Changing a minibinder against ribosomal protein uL10

The starting design is a 71-residue helical minibinder set against the large ribosomal subunit protein uL10 from Pseudomonadota.

Starting design: SREIRLLYARATGRSIRRRIRRSGRDTPLNRMILRTVDVAEEQAPVVDEETQLLLIGLALRLEEIAVAANQ

Target: MNREGKAQLVAELNSALQETSVLLVVQYRGMTVAQADKLRNAIREAGGSYRVAKNTLIRRATADTSFSDVDQFLGGPVGIAWGPEPVALAKAVSETAKGVEPLKVIGGVLDGKAIDENGVKALSSLPSREELLAKLLGTMMNPVSGFVRVLNGVPTGFVRVLNGIAEKRQEEAA

Modelled complex:
């Protein structure tokens, strides 16, 4: 890759990181082409992106962002994954790693803080976006005092919209 | 895992705020979304796990509604 191509890659990564919530680092050494394709597909389905890049280019792309602490994970050849949905991405990488022995999760950066392998595993165990929506709708049909107390800070019009959605789902289930 | 849940909530709130500010729109719905994100962050340290996750879900759902309303 020439100087102009490297500069464009750094700029593309830097721009993409402005729109992302999480950056994960994995060790890809030893994976077959089929295994690498499996990882790419899982990340794509989670709404994320994946790239193998030299550590120096990753450092340049992250240096002026909240992801600069990723540097501690850049030992040897790595791949990086990033995206707007932290839980979905962490699940995609962690589940693939269970079935792809050479794939190792090294760590990542979430909300400007470095998280290690155990942190990525913890992130992957949180409910997905779809699961959170289901919990929200279920809670509105079975009142939970903690949820009601928090909603006191939200405008009444918003609560009516959520109640309408819950009523429609009950009618469809009947 | 409490620490990771808090980081997730803050990262999600930051992403929602960024998208709303880039839209440049000051609408009642966008103000509601920003307020919901504020409440989710203010309440995260003192509420149980179920309530925190519902606040995160609420913020994400409000944004979905706002995006659909602008189509």

The binder's first helix lies across target Leu110, Asp111 and their neighbours, reaching as far as Glu19. Its second and third helices meet a largely hydrophobic surface that includes target Leu136, Phe147, Val150 and Phe158. All structures and binding outcomes here are computer predictions, not measurements. Each mutant is compared with the parent sequence, meaning the best design so far.

Problem: How does p.Leu54Ile, in the third helix, affect predicted binding?

Solution: It is expected to make little difference. Leu54 rests against target Lys135, Leu136, Thr139 and Phe147, whereas isoleucine only grazes Leu136, and binder Leu55 leaves target Val150. The contacts do not explain why these losses are tolerated.

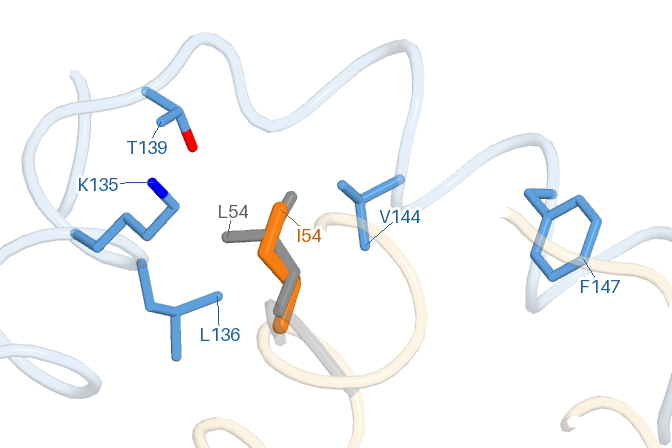
The p.Leu54Ile site near target Lys135, Leu136, Thr139 and Phe147, with the old side chain gray, the new one orange and target residues blue. Dashes in these pictures mark polar contacts in a single prediction; the description keeps to bonds found in a majority of the models.

Problem: What follows from p.Leu7Glu in the first helix?

Solution: This mutant is a poorer predicted binder. Leu7 lies against target Leu110, Asp111 and Lys113, but the mutant cannot be placed reliably. Glutamate probably sacrifices hydrophobic packing while bringing negative charge near Asp111.

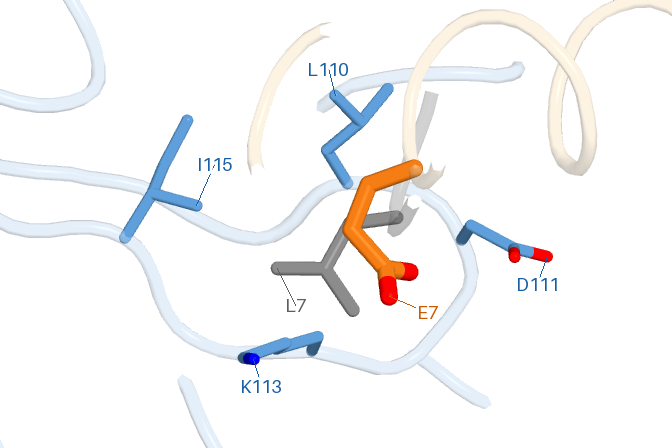
The p.Leu7Glu site with target Leu110, Asp111, Lys113 and Ile115.

Problem: How does p.Arg22Lys, further along that helix, compare?

Solution: It is about level by the score. Both side chains form a salt bridge with target Glu19, so either positive group seems to serve.

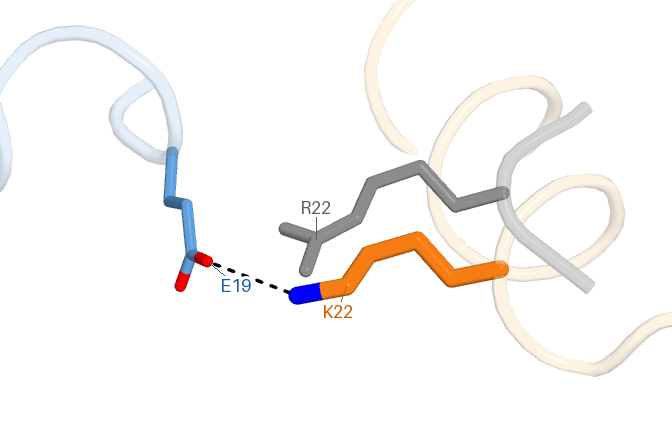
The p.Arg22Lys site beside target Glu19.

Problem: Does p.Val47Thr, in a binder loop, matter?

Solution: Predicted affinity is essentially unchanged. Valine and the similarly shaped threonine both just brush target Val150. Elsewhere, binder Met32, Val39 and Leu62 pick up target Gly157, Val154 and Val161 respectively, without evident benefit.

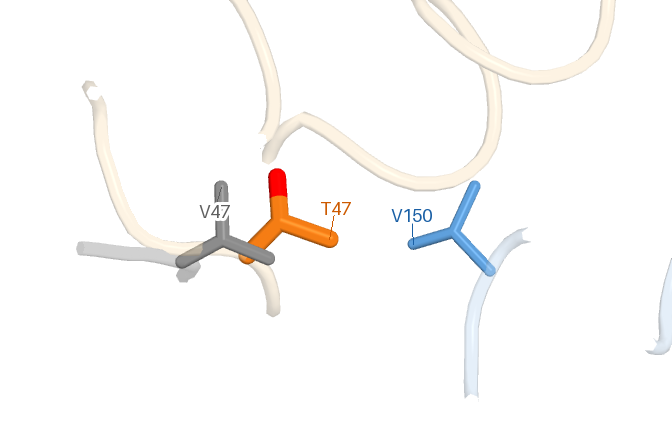
The p.Val47Thr site beside target Val150.

Problem: What does p.Arg35Asn do in the second helix?

Solution: It is expected neither to help nor to hurt. Arg35 only skims target Gly153, so it probably has little to lose, and asparagine finds no lasting partner. The binder shifts, separating its Leu54 from target Phe147 and its Leu62 from target Phe158.

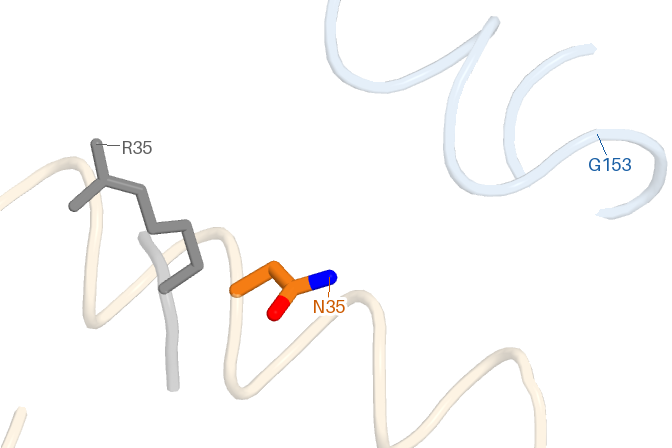
The p.Arg35Asn site near target Gly153.

Problem: How does the first helix respond to p.Ala11Arg?

Solution: The change is expected to reduce affinity sharply. Ala11 nestles against target Leu110 and Asp111, and with arginine no dependable binding arrangement emerges. A salt bridge to Asp111 might seem attractive, but there may be too little room for so long a side chain.

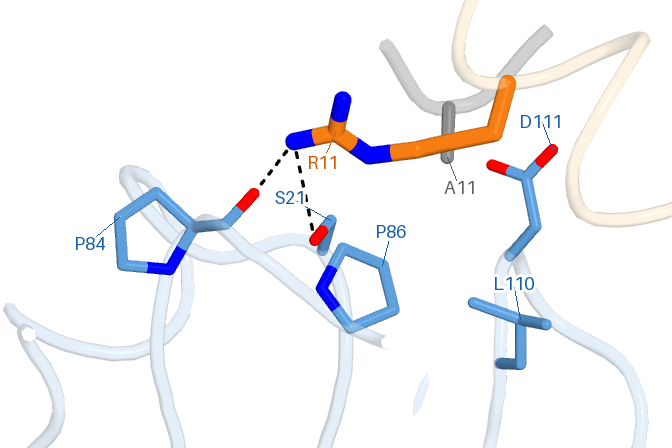
The p.Ala11Arg site with target Ser21, Pro84, Pro86, Leu110 and Asp111.

Problem: What about p.Ala11Asp at the same position?

Solution: Predicted binding stays about the same. Aspartate keeps alanine's contacts and adds packing and a hydrogen bond with target Ser21. That bond may offset the like charge of nearby target Asp111 and binder Tyr8's loss of target Leu123.

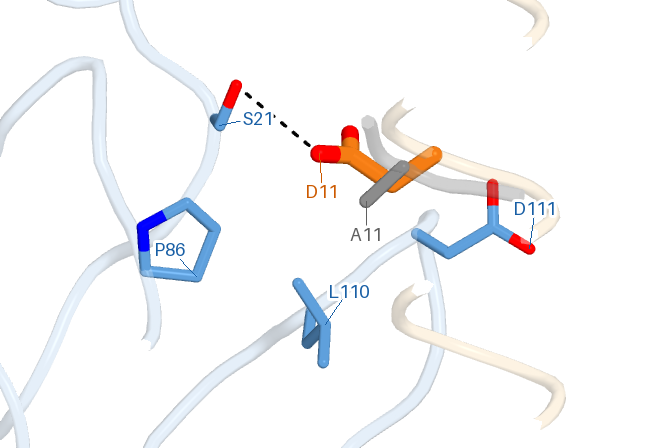
The p.Ala11Asp site with target Ser21, Pro86, Leu110 and Asp111.

Problem: How does p.Leu58Ile fare in the third helix?

Solution: It is a comparable predicted binder. Isoleucine retains leucine's contacts with target Leu136, Phe158 and Leu162, adding Met140 and Phe147. As the binder shifts, its Tyr8 gains a hydrogen bond to the target Pro127 backbone, but its Leu54 leaves target Lys135, Thr139 and Phe147. Gains and losses may cancel.

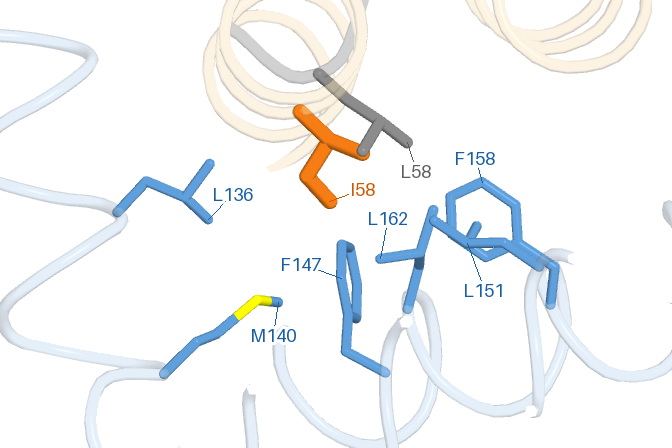
The p.Leu58Ile site among target Leu136, Met140, Phe147, Phe158 and Leu162.

Problem: What is predicted for p.Ala11Lys in the first helix?

Solution: It is inferior by the score. Alanine's fit against target Leu110 and Asp111 gives way to an uncertain placement of the binder. As with arginine, a long positive side chain seems hard to accommodate where the shorter aspartate passes.

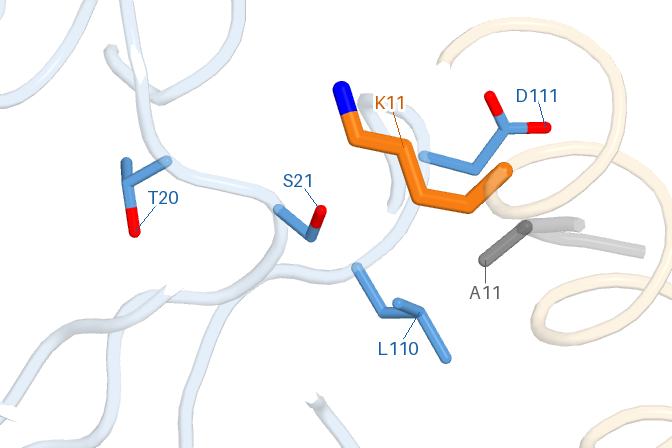
The p.Ala11Lys site with target Thr20, Ser21, Leu110 and Asp111.

Problem: What is the effect of p.Glu50Ile in the third helix?

Solution: No appreciable change in affinity is expected. Neither residue holds a lasting contact with the target, so the added hydrophobic surface apparently goes unused. Binder Leu58 also loses touch with target Leu162.

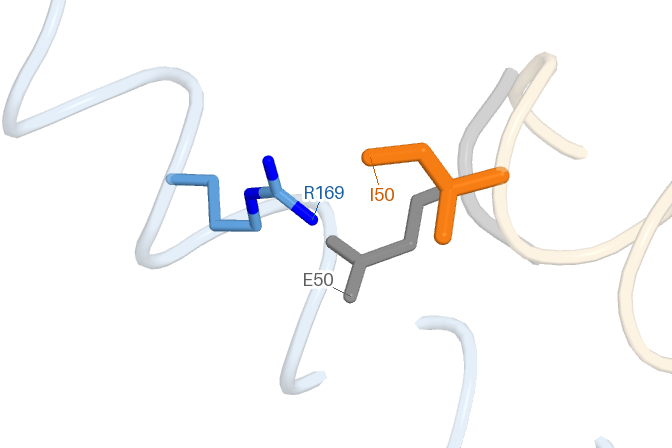
The p.Glu50Ile site near target Arg169, with the old binder overlaid on the new pose.

Problem: How does p.Arg61Lys, in the same helix, turn out?

Solution: The score hardly distinguishes it from the parent sequence. Lysine leans on target Leu133 as arginine does, presumably through its hydrocarbon stem. Its charge lies near target Arg169 with no apparent penalty.

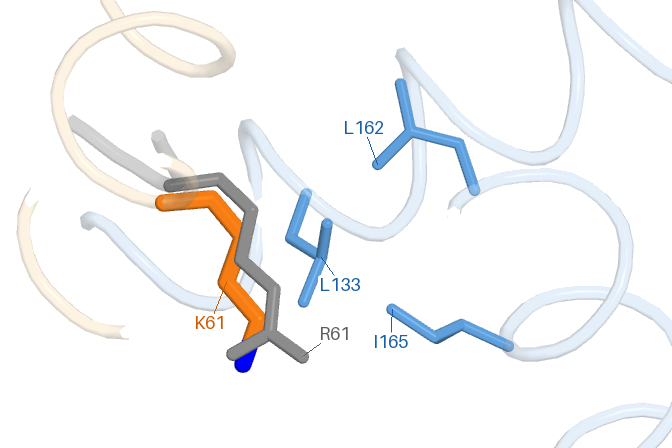
The p.Arg61Lys site with target Leu133, Leu162 and Ile165.

Problem: What happens with p.Arg10Pro in the first helix?

Solution: It is expected to hurt badly. Arg10 lies against target Asp111 and forms a salt bridge with it, while the proline mutant has no trustworthy docked position. Proline removes the charge and lacks the backbone NH needed for helical hydrogen bonding, so either loss could be responsible.

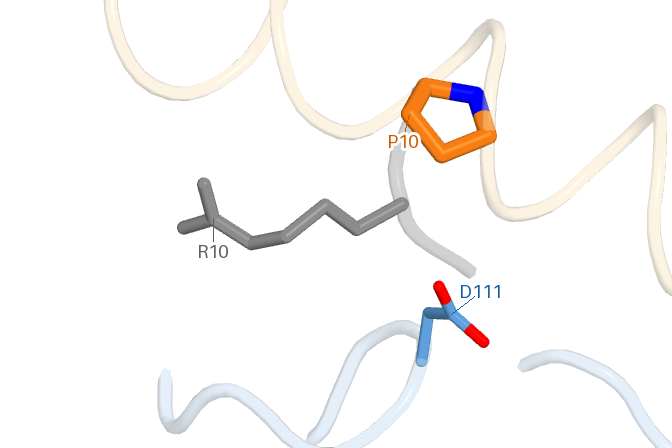
The p.Arg10Pro site beside target Asp111.

Problem: What does p.Leu53Gly do in the third helix?

Solution: Its predicted effect is negligible. Leu53 touches target Pro127, whereas glycine makes only a glancing approach to Leu132. The leucine's packing therefore seems dispensable.

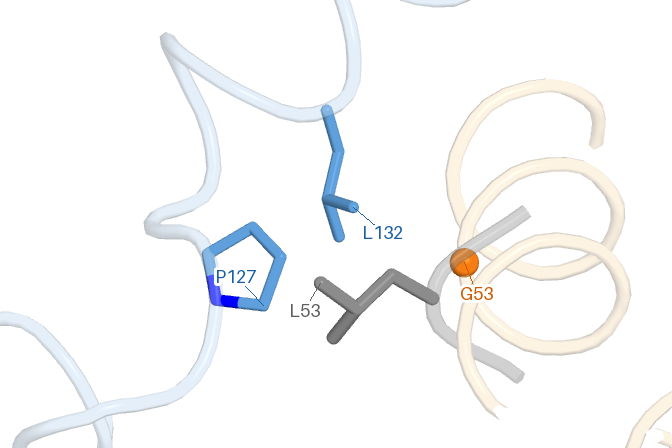
The p.Leu53Gly site with target Pro127 and Leu132.

Problem: How does p.Leu60Trp, further along that helix, compare?

Solution: It is expected to enhance affinity, and this mutant becomes the parent sequence. Leu60 meets target Arg129, while tryptophan covers Leu132 too. Its broad ring plausibly suits both the arginine's flat end and the leucine's nonpolar surface. Binder Arg61 also reaches target Leu136, and binder Tyr8 hydrogen-bonds to the target Pro127 backbone.

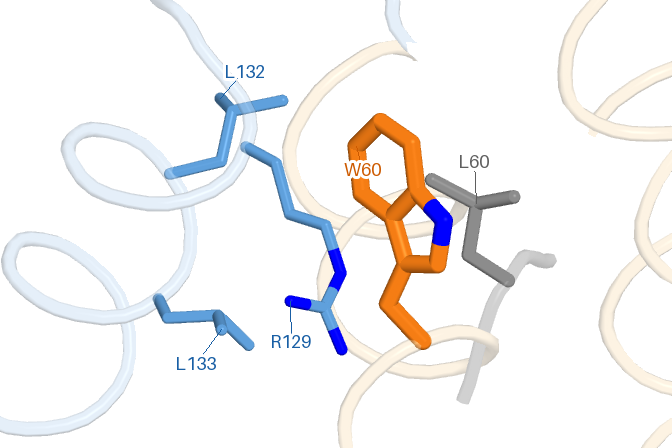
The p.Leu60Trp site with target Arg129, Leu132 and Leu133.

Problem: With Trp60 in place, what does p.Leu53Asn do?

Solution: The mutant is superior by the score and is carried forward. Leu53 now touches target Pro127 and Leu132, and asparagine keeps only Leu132. Binder Tyr8 trades its Pro127 hydrogen bond for packing on Leu132, which binder Trp60 releases. Binder Arg22 gains a hydrogen bond to the target Gln18 backbone and binder Thr36 meets target Val154, though binder Leu7 leaves target Asp111. The benefit may lie in this rearrangement, since glycine's neutral result in the earlier parent suggests that simply removing leucine is not enough.

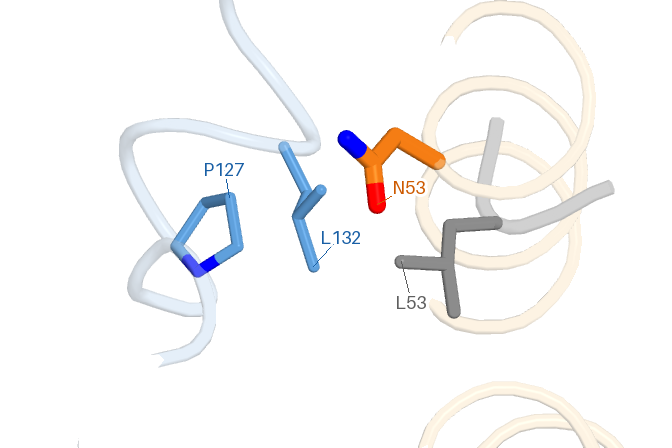
The p.Leu53Asn site with target Pro127 and Leu132, the old binder overlaid on the new pose.

Problem: How does p.Ala11Leu fare in the first helix?

Solution: It is a far poorer predicted binder. Leucine keeps alanine's contact with target Asp111 but exchanges Leu110 for Ser21. Despite some new packing elsewhere, binder Tyr8 loses target Leu132, and binder Arg18 loses its packing and hydrogen bond with target Gln18. Leucine's bulk may disturb the helix's seating without offering aspartate's compensating bond to Ser21.

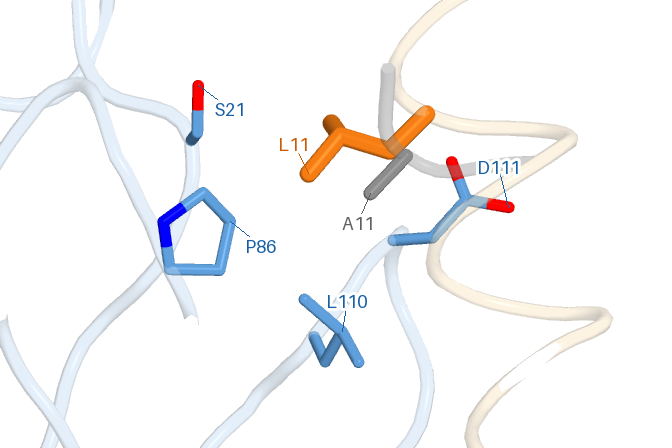
The p.Ala11Leu site with target Ser21, Pro86, Leu110 and Asp111.

Problem: What follows from p.Ile33Val in the second helix?

Solution: A large drop in affinity is expected. Ile33 rests on target Phe158 in the parent sequence, and valine, one carbon smaller, has no stable target contact. The binder shifts: its Tyr8 leaves target Leu132, its Ala11 leaves target Asp111, and its Arg18 moves a backbone hydrogen bond from target Thr20 to Glu19. Isoleucine's extra reach may help hold the whole arrangement.

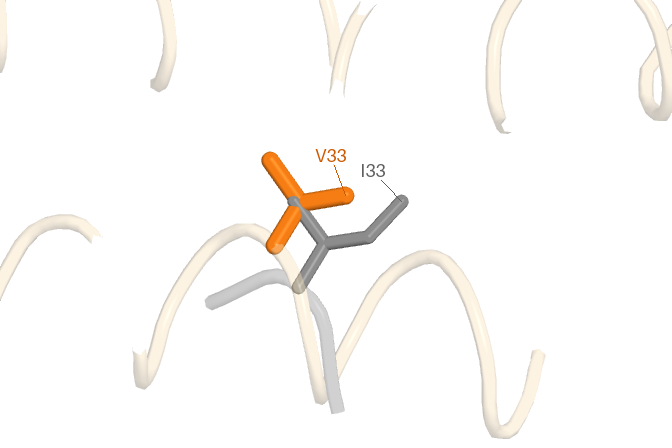
The p.Ile33Val site, with the old binder overlaid on the new pose and no target residue near enough to draw.

Problem: What is the effect of p.Ala40Ile in the same helix?

Solution: It is expected to help, and the change is kept. Neither side chain consistently touches the target, so the effect is probably indirect, perhaps through packing within the binder. Binder Arg5, Leu7 and Leu58 gain target Leu126, Asp111 and Leu136 respectively. Binder Arg18 loses its hydrogen bond to the target Thr20 backbone, and binder Trp60 leaves target Pro86.

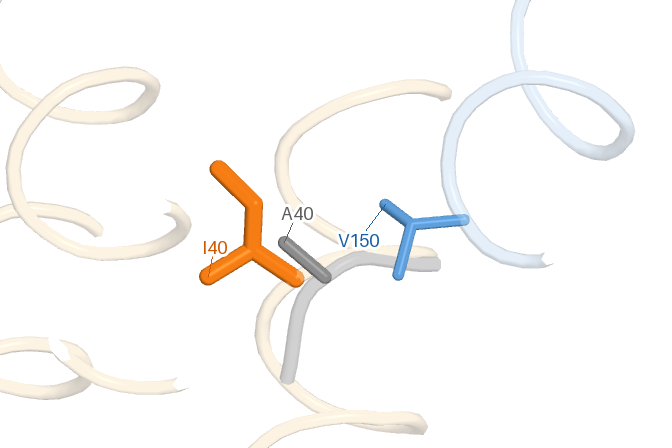
The p.Ala40Ile site near target Val150.

The best design combines p.Leu60Trp, p.Leu53Asn and p.Ala40Ile. It is a far better predicted binder than the start, with a confidently modelled interface.

Final design: SREIRLLYARATGRSIRRRIRRSGRDTPLNRMILRTVDVIEEQAPVVDEETQNLLIGLAWRLEEIAVAANQ

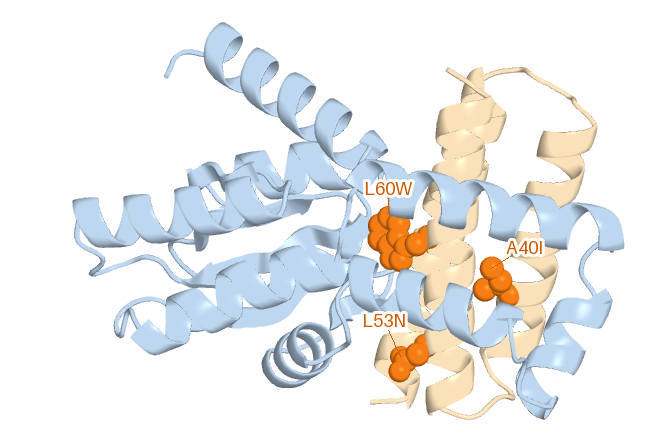
The final complex, with the target pale blue, the binder pale orange and the changed side chains as orange spheres.

Along the binder's first helix, the predictions favor a hydrophobic residue at position 7 against target Leu110, and a small one at 11, where alanine fits and aspartate is tolerated. Arg10 and Arg14 attend target Asp111, and either arginine or lysine at 22 pairs with target Glu19. Ile4 and Tyr8 supply further packing, though neither is varied here.

On the other helices, the predictions favor isoleucine at 33 against target Phe158, and isoleucine at 40 in an apparently supporting role. Leucine or isoleucine serves at 54 and 58, near target Leu136. Tryptophan is preferred at 60, ending up against target Glu85, Arg129 and Leu133, and asparagine at 53 beside target Leu132. The changes to avoid are glutamate at 7, proline at 10, arginine, lysine or leucine at 11, and valine at 33.